A binder for this site on the peptidoglycan binding-like domain-containing protein from Streptomyces faces a mixed chemical problem. The surface is built mostly from strands and loops, where aromatic and aliphatic side chains lie among charges and exposed backbone. Covering nonpolar groups is generally favorable, but polar groups that lose their water need new partners.

The target sequence is: MSALLLAGAATAAGPAVAAAGEQEQEGLGVAAASCTKTKKVYWGTPAASLPVSSGGSVNCLLGPGSSGSAVKALQHALARCHKVNLGAGGVDGIYGERTRAGVLAVQRAAGIAQDGVYGLQTQRSMNWDFQGGGQRFCGNIYVTP

The starting design, a helical minibinder of 63 residues, is: QYYPLEDNKTSLRQYIEIVRELGDKAEGIRVLRRFYRFNQRNLRPEDRAEFERFFEREFRGFL

All structures and changes in binding described here come from computer prediction, with no laboratory measurement behind them. Each mutant is made from the best design so far and compared with it. Residues belong to the binder unless marked as the target's.

## Mutant 1: Y15V

Y15, in helix 1, lies against target V41, W43 and I141, with hydrogen bonds to the tryptophan and the isoleucine's backbone. With valine in its place, predicted binding is essentially unchanged, and tyrosine stays. V15 only grazes target Y42, but I18 now meets target V58 and V19 meets target Y142, which may offset the loss.

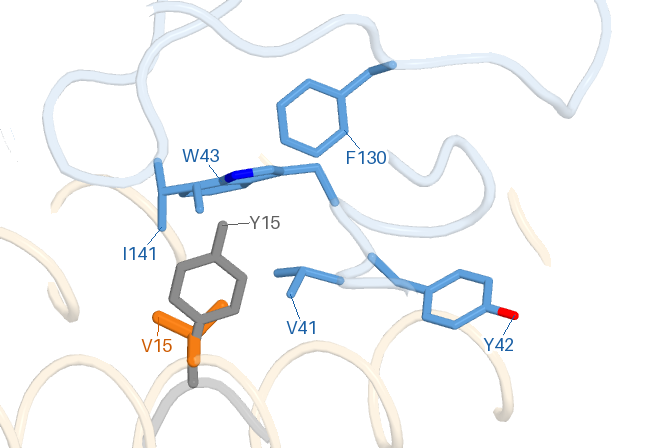
Y15V is shown with the old side chain in gray, the new one in orange, and target V41, Y42, W43, F130 and I141 in blue. In every panel, a dashed line is a polar contact in that particular model; only those that persist from model to model count as bonds in the text.

## Mutant 2: T10R

T10, in helix 1, has no lasting contact with the target. Arginine here improves predicted binding, and T10R is carried forward. The longer side chain lies against target Y42 and hydrogen-bonds to the backbone of target G44, so its reach probably brings an idle position into the interface.

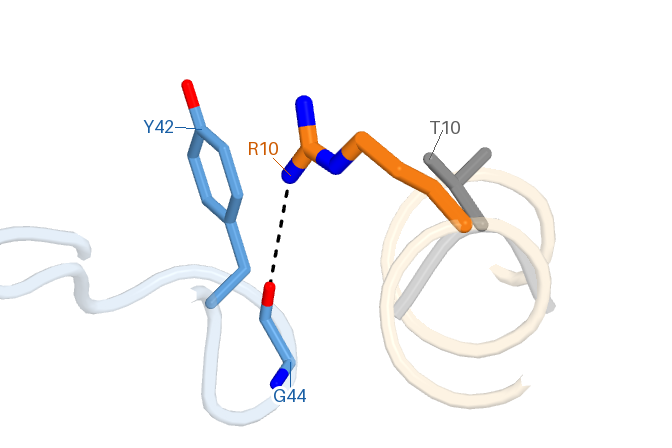
T10R is shown beside target Y42 and G44.

## Mutant 3: S11R

S11, in helix 1, touches target Y42 and hydrogen-bonds to the backbone of target Y42 and G44. When it becomes arginine, computed binding goes down sharply. R11 still engages target Y42 and reaches target W43, but loses the bond to target G44, while Y3 and D7 lose contacts of their own. A large side chain in this close approach probably displaces the binder's N-terminal end.

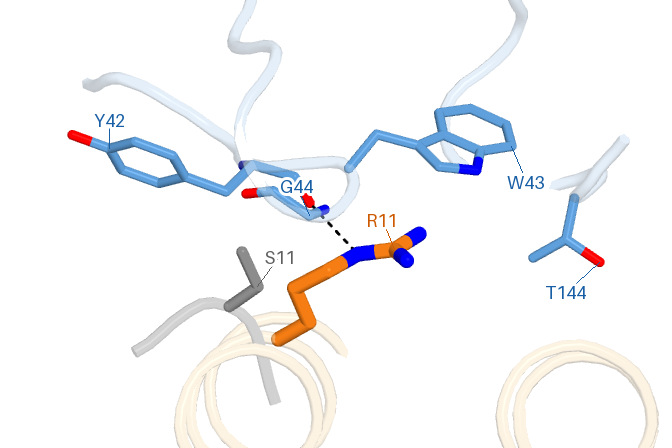
S11R appears with target Y42, W43, G44 and T144.

## Mutant 4: L22D

L22, in helix 1, rests against target R124 and Y142. The modelled interaction gets weaker with aspartate. D22 forms a salt bridge with target R124, but E27 loses its own bridge to that arginine, and position 22 no longer touches target Y142. The replacement seems to give up nonpolar contact merely to exchange one ion pair for another.

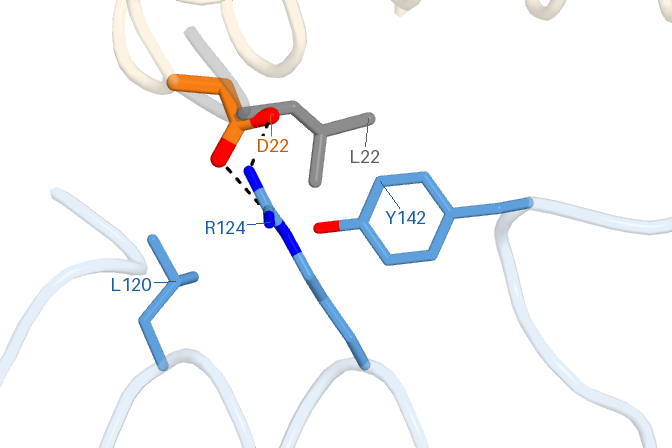
L22D is drawn with target L120, R124 and Y142.

## Mutant 5: Q14K

Q14, in helix 1, hydrogen-bonds to the backbone of target K40 and Y42. Lysine leaves computed binding about level and is not kept. K14 loses those bonds and lies along target Y42, while S11, I18 and E21 gain contacts and Y15 and R34 lose some. These shifts may roughly cancel.

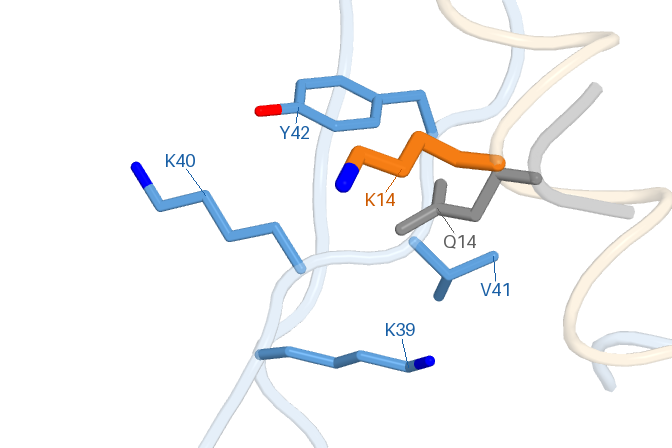
Q14K is shown along target K39, K40, V41 and Y42.

## Mutant 6: F38Y and F62Y

F38, in helix 2, touches target W43, whereas F62, in helix 3, has no consistent target partner. With tyrosine at both, the modelled interaction gets stronger, and both replacements are kept. Y38 contacts target W43 and P145, and Y62 stays out of the interface. Position 38 is thus the likelier contributor, since aromatic rings stack well on proline, but neither replacement is tested alone.

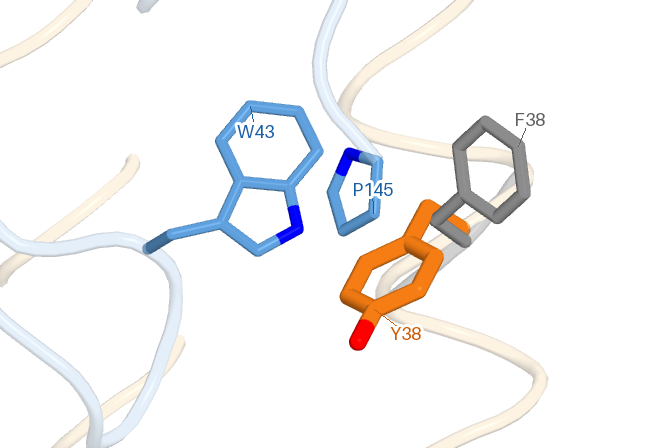
F38Y appears beside target W43 and P145.

## Mutant 7: S11D and E21W

In helix 1, S11 bonds to the backbone of target Y42 and G44, and E21 bonds to target S57 and the backbone of target V58 and N59. With aspartate and tryptophan in their places, predicted binding is greatly reduced. D11 still touches target Y42 and W21 meets target S57 and N59, but those hydrogen bonds vanish, as do bonds from Y3 and D7. The losses probably outweigh a new salt bridge from E17 to target K39, though each replacement's share is unknown.

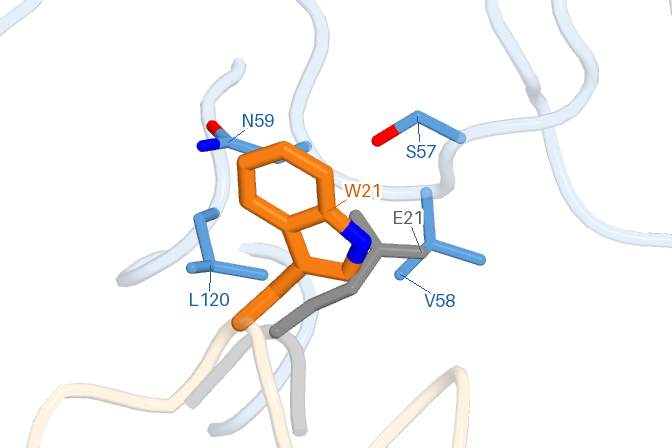
E21W is shown among target S57, V58, N59 and L120.

## Mutant 8: F35L

F35, in helix 2, sits against target W43. Computed binding goes up with leucine, which joins the best design so far. L35 touches the same tryptophan, and E21 loses its bond to the backbone of target N59, so the contacts do not explain the gain. The smaller side chain may simply fit better.

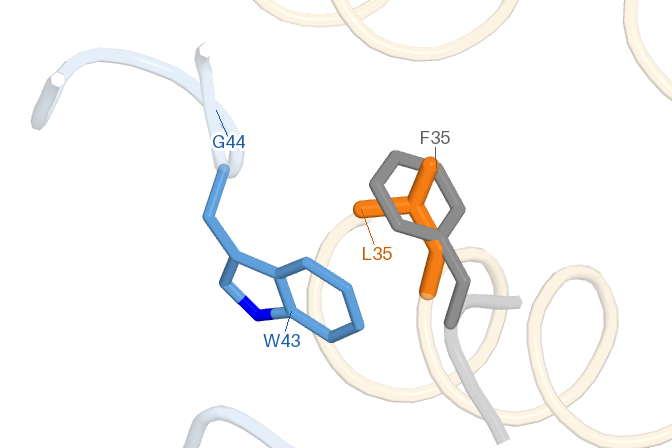
F35L is drawn with target W43 and G44.

## Mutant 9: V31Y

V31, in helix 2, contacts target Y142. Tyrosine here reduces predicted binding. Y31 keeps that contact and adds a hydrogen bond to target R124, while D7 and I18 also gain contacts. None of this accounts for the decline, although the ring may be too bulky for a space that suits valine.

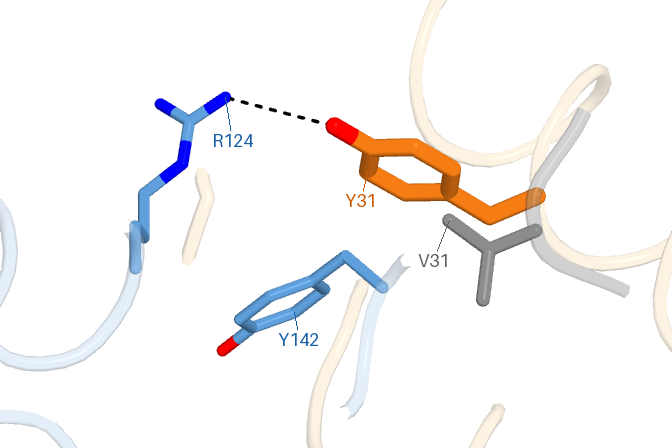
V31Y appears with target R124 and Y142.

## Mutant 10: Q1Y

Q1, in the N-terminal loop, only brushes target G133 and G134. The modelled interaction is about as strong with tyrosine, so glutamine remains. Y1 settles against target G133, and Y38 gains a hydrogen bond to target Q135. Chain ends are often mobile, which may limit the value of a contact there.

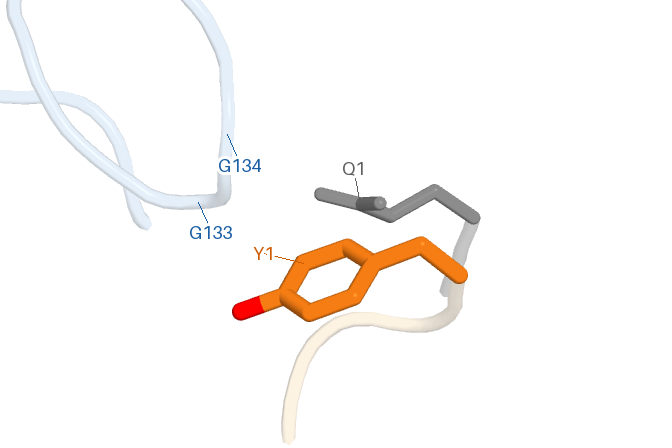
Q1Y is shown near target G133 and G134.

## Mutant 11: V31M

Methionine replaces V31, the helix 2 neighbor of target Y142. Computed binding goes down. M31 still meets that tyrosine, but L35 loses target W43, and R34 shifts its backbone hydrogen bond from target Y142 to target T144. As with V31Y, a side chain larger than valine may disturb how helix 2 sits.

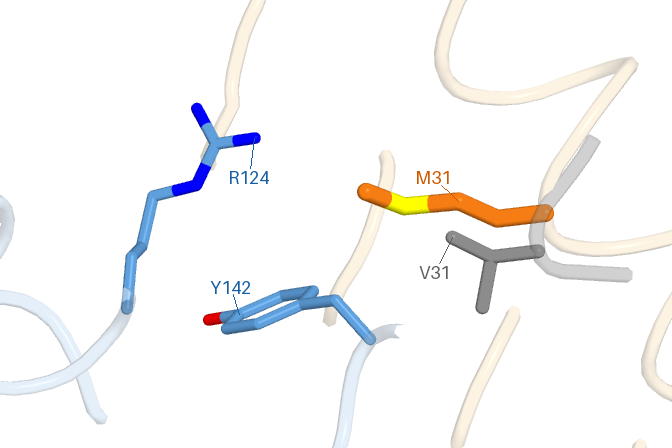
V31M is drawn beside target R124 and Y142.

## Mutant 12: Q14W and Y15F

Q14 bonds to the backbone of target K40 and Y42, while its helix 1 neighbor Y15 covers target V41, W43 and I141 and bonds to the isoleucine's backbone. With tryptophan and phenylalanine, the modelled interaction gets much weaker. W14 lies against target K39 and Y42 and F15 preserves the ring's contacts, but neither retains its hydrogen bonds. Y15V and Q14K each shed those bonds at little predicted cost, so bulk at position 14, or losing both sets together, may be responsible.

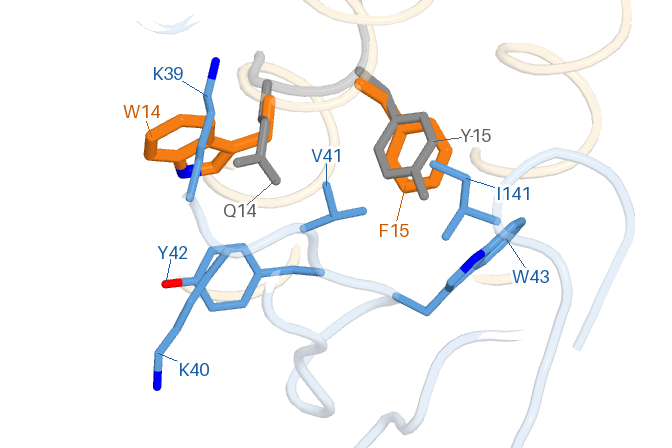
Q14W and Y15F appear with target K39, K40, V41, Y42, W43 and I141.

## Mutant 13: S11M and Y38V

S11 links helix 1 to the backbone of target Y42 and G44, and Y38 in helix 2 covers target W43 and P145. With methionine and valine, computed binding falls steeply. Both new side chains touch target W43, but the serine's bonds and the proline contact are gone. The result fits a need for serine at position 11, as S11R suggests, though Y38V may also contribute.

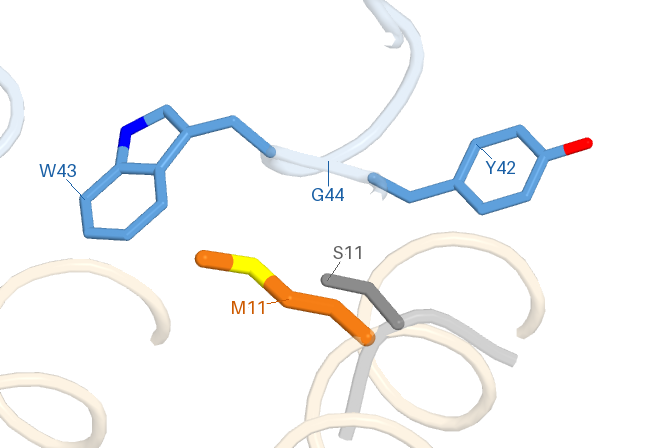
S11M is shown with target Y42, W43 and G44.

## Mutant 14: L22F

Phenylalanine replaces L22, where helix 1 meets target R124 and Y142. Predicted binding is reduced. F22 has the same partners, so the contacts offer no explanation. Taken with L22D, this suggests that leucine's shape matters as well as its nonpolar character.

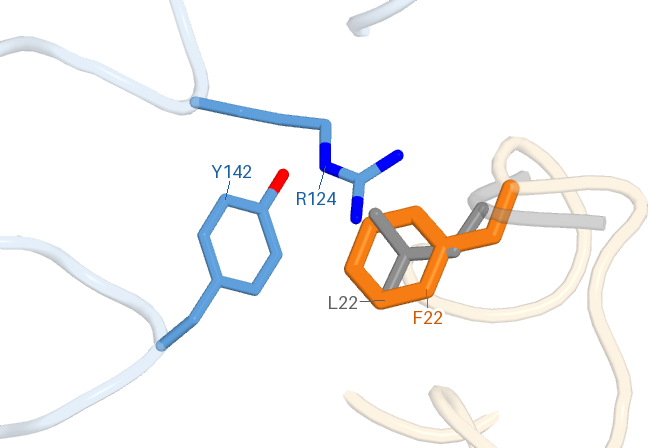
L22F appears next to target R124 and Y142.

## Mutant 15: N39W

N39, in helix 2, makes only glancing contact with target G44. Predicted binding is about unchanged with tryptophan, which is not kept. W39 merely skims target W43 and G44, though Y3, D7 and Y38 gain contacts. The position seems too peripheral for even a large ring to matter.

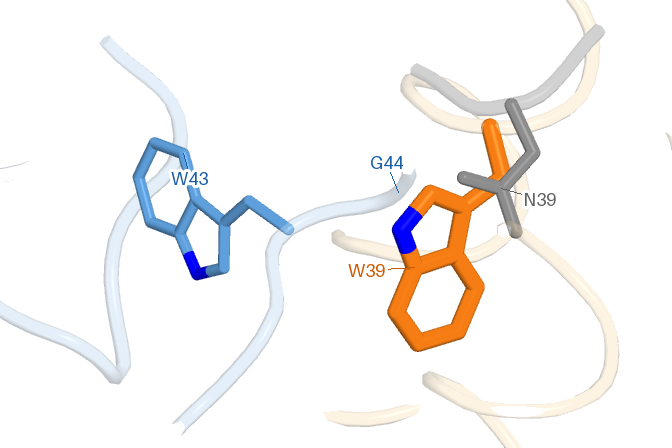
N39W is drawn near target W43 and G44.

## Mutant 16: L35Y

L35, in helix 2, leans on target W43. With tyrosine, the modelled interaction gets weaker. Y35 keeps that contact and E21 regains its bond to the backbone of target N59, so no lost contact explains the result. Leucine outranks both aromatic residues tried here, which suggests that space is limited.

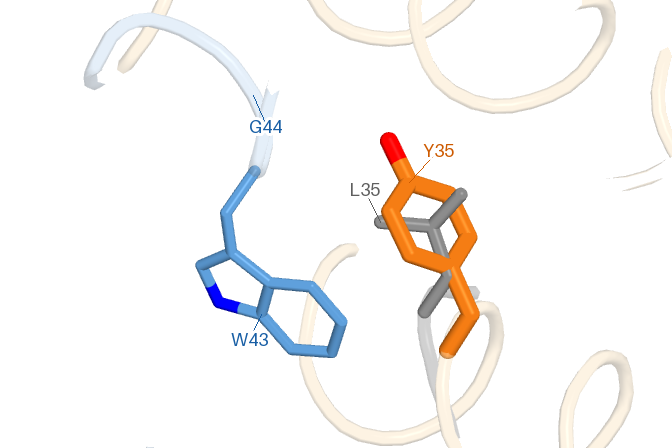
L35Y is shown beside target W43 and G44.

## Mutant 17: Q14Y

Q14, in helix 1, touches target V41 and bonds to the backbone of target K40 and Y42. Tyrosine brings computed binding down. Y14 lies against the latter pair without hydrogen bonds, R34 loses its bond to the backbone of target Y142, and L35 parts from target W43. Since flexible lysine is tolerated, a rigid ring here may be unsettling the wider interface.

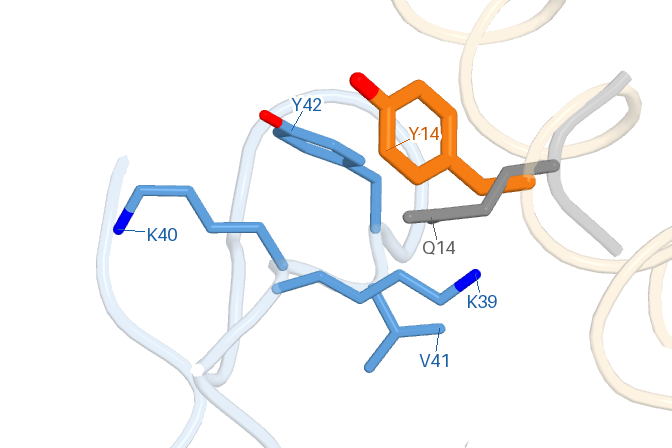
Q14Y appears along target K39, K40, V41 and Y42.

## The best design and what the target wants

The best design overall is mutant 8, which carries T10R, F35L, F38Y and F62Y. Its predicted binding is greatly improved over the start, and its interface is modelled with confidence.

Its sequence is: QYYPLEDNKRSLRQYIEIVRELGDKAEGIRVLRRLYRYNQRNLRPEDRAEFERFFEREFRGYL

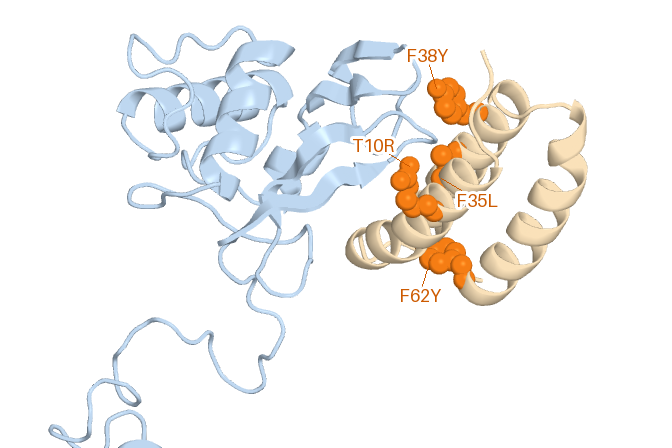
The whole complex is shown with the target in pale blue, the binder in pale orange, and side chains that differ from the start as orange spheres.

The predictions favor a binder whose first helix combines hydrogen bonds with close nonpolar contact. A small hydrogen-bonding serine at position 11 meets the backbone of target Y42 and G44, and the long R10 lies against the same tyrosine. Position 14 suits a flexible polar residue, glutamine or lysine, while D7 and E21 bond to target T45 and S57. Y15 and I18 cover the patch around target V41, although valine is tolerated at 15.

Around the target's other aromatic residues, the predictions favor carefully matched size: L22 and V31 against target Y142, leucine at 35 against target W43, and a ring at 38 spanning target W43 and P145, with tyrosine supported only alongside F62Y. Large rings at positions 1 and 39 make little computed difference. The choices to avoid, by these predictions, are replacing S11, putting rings at 14, 22 or 35, enlarging V31, and trading L22 for an acidic side chain.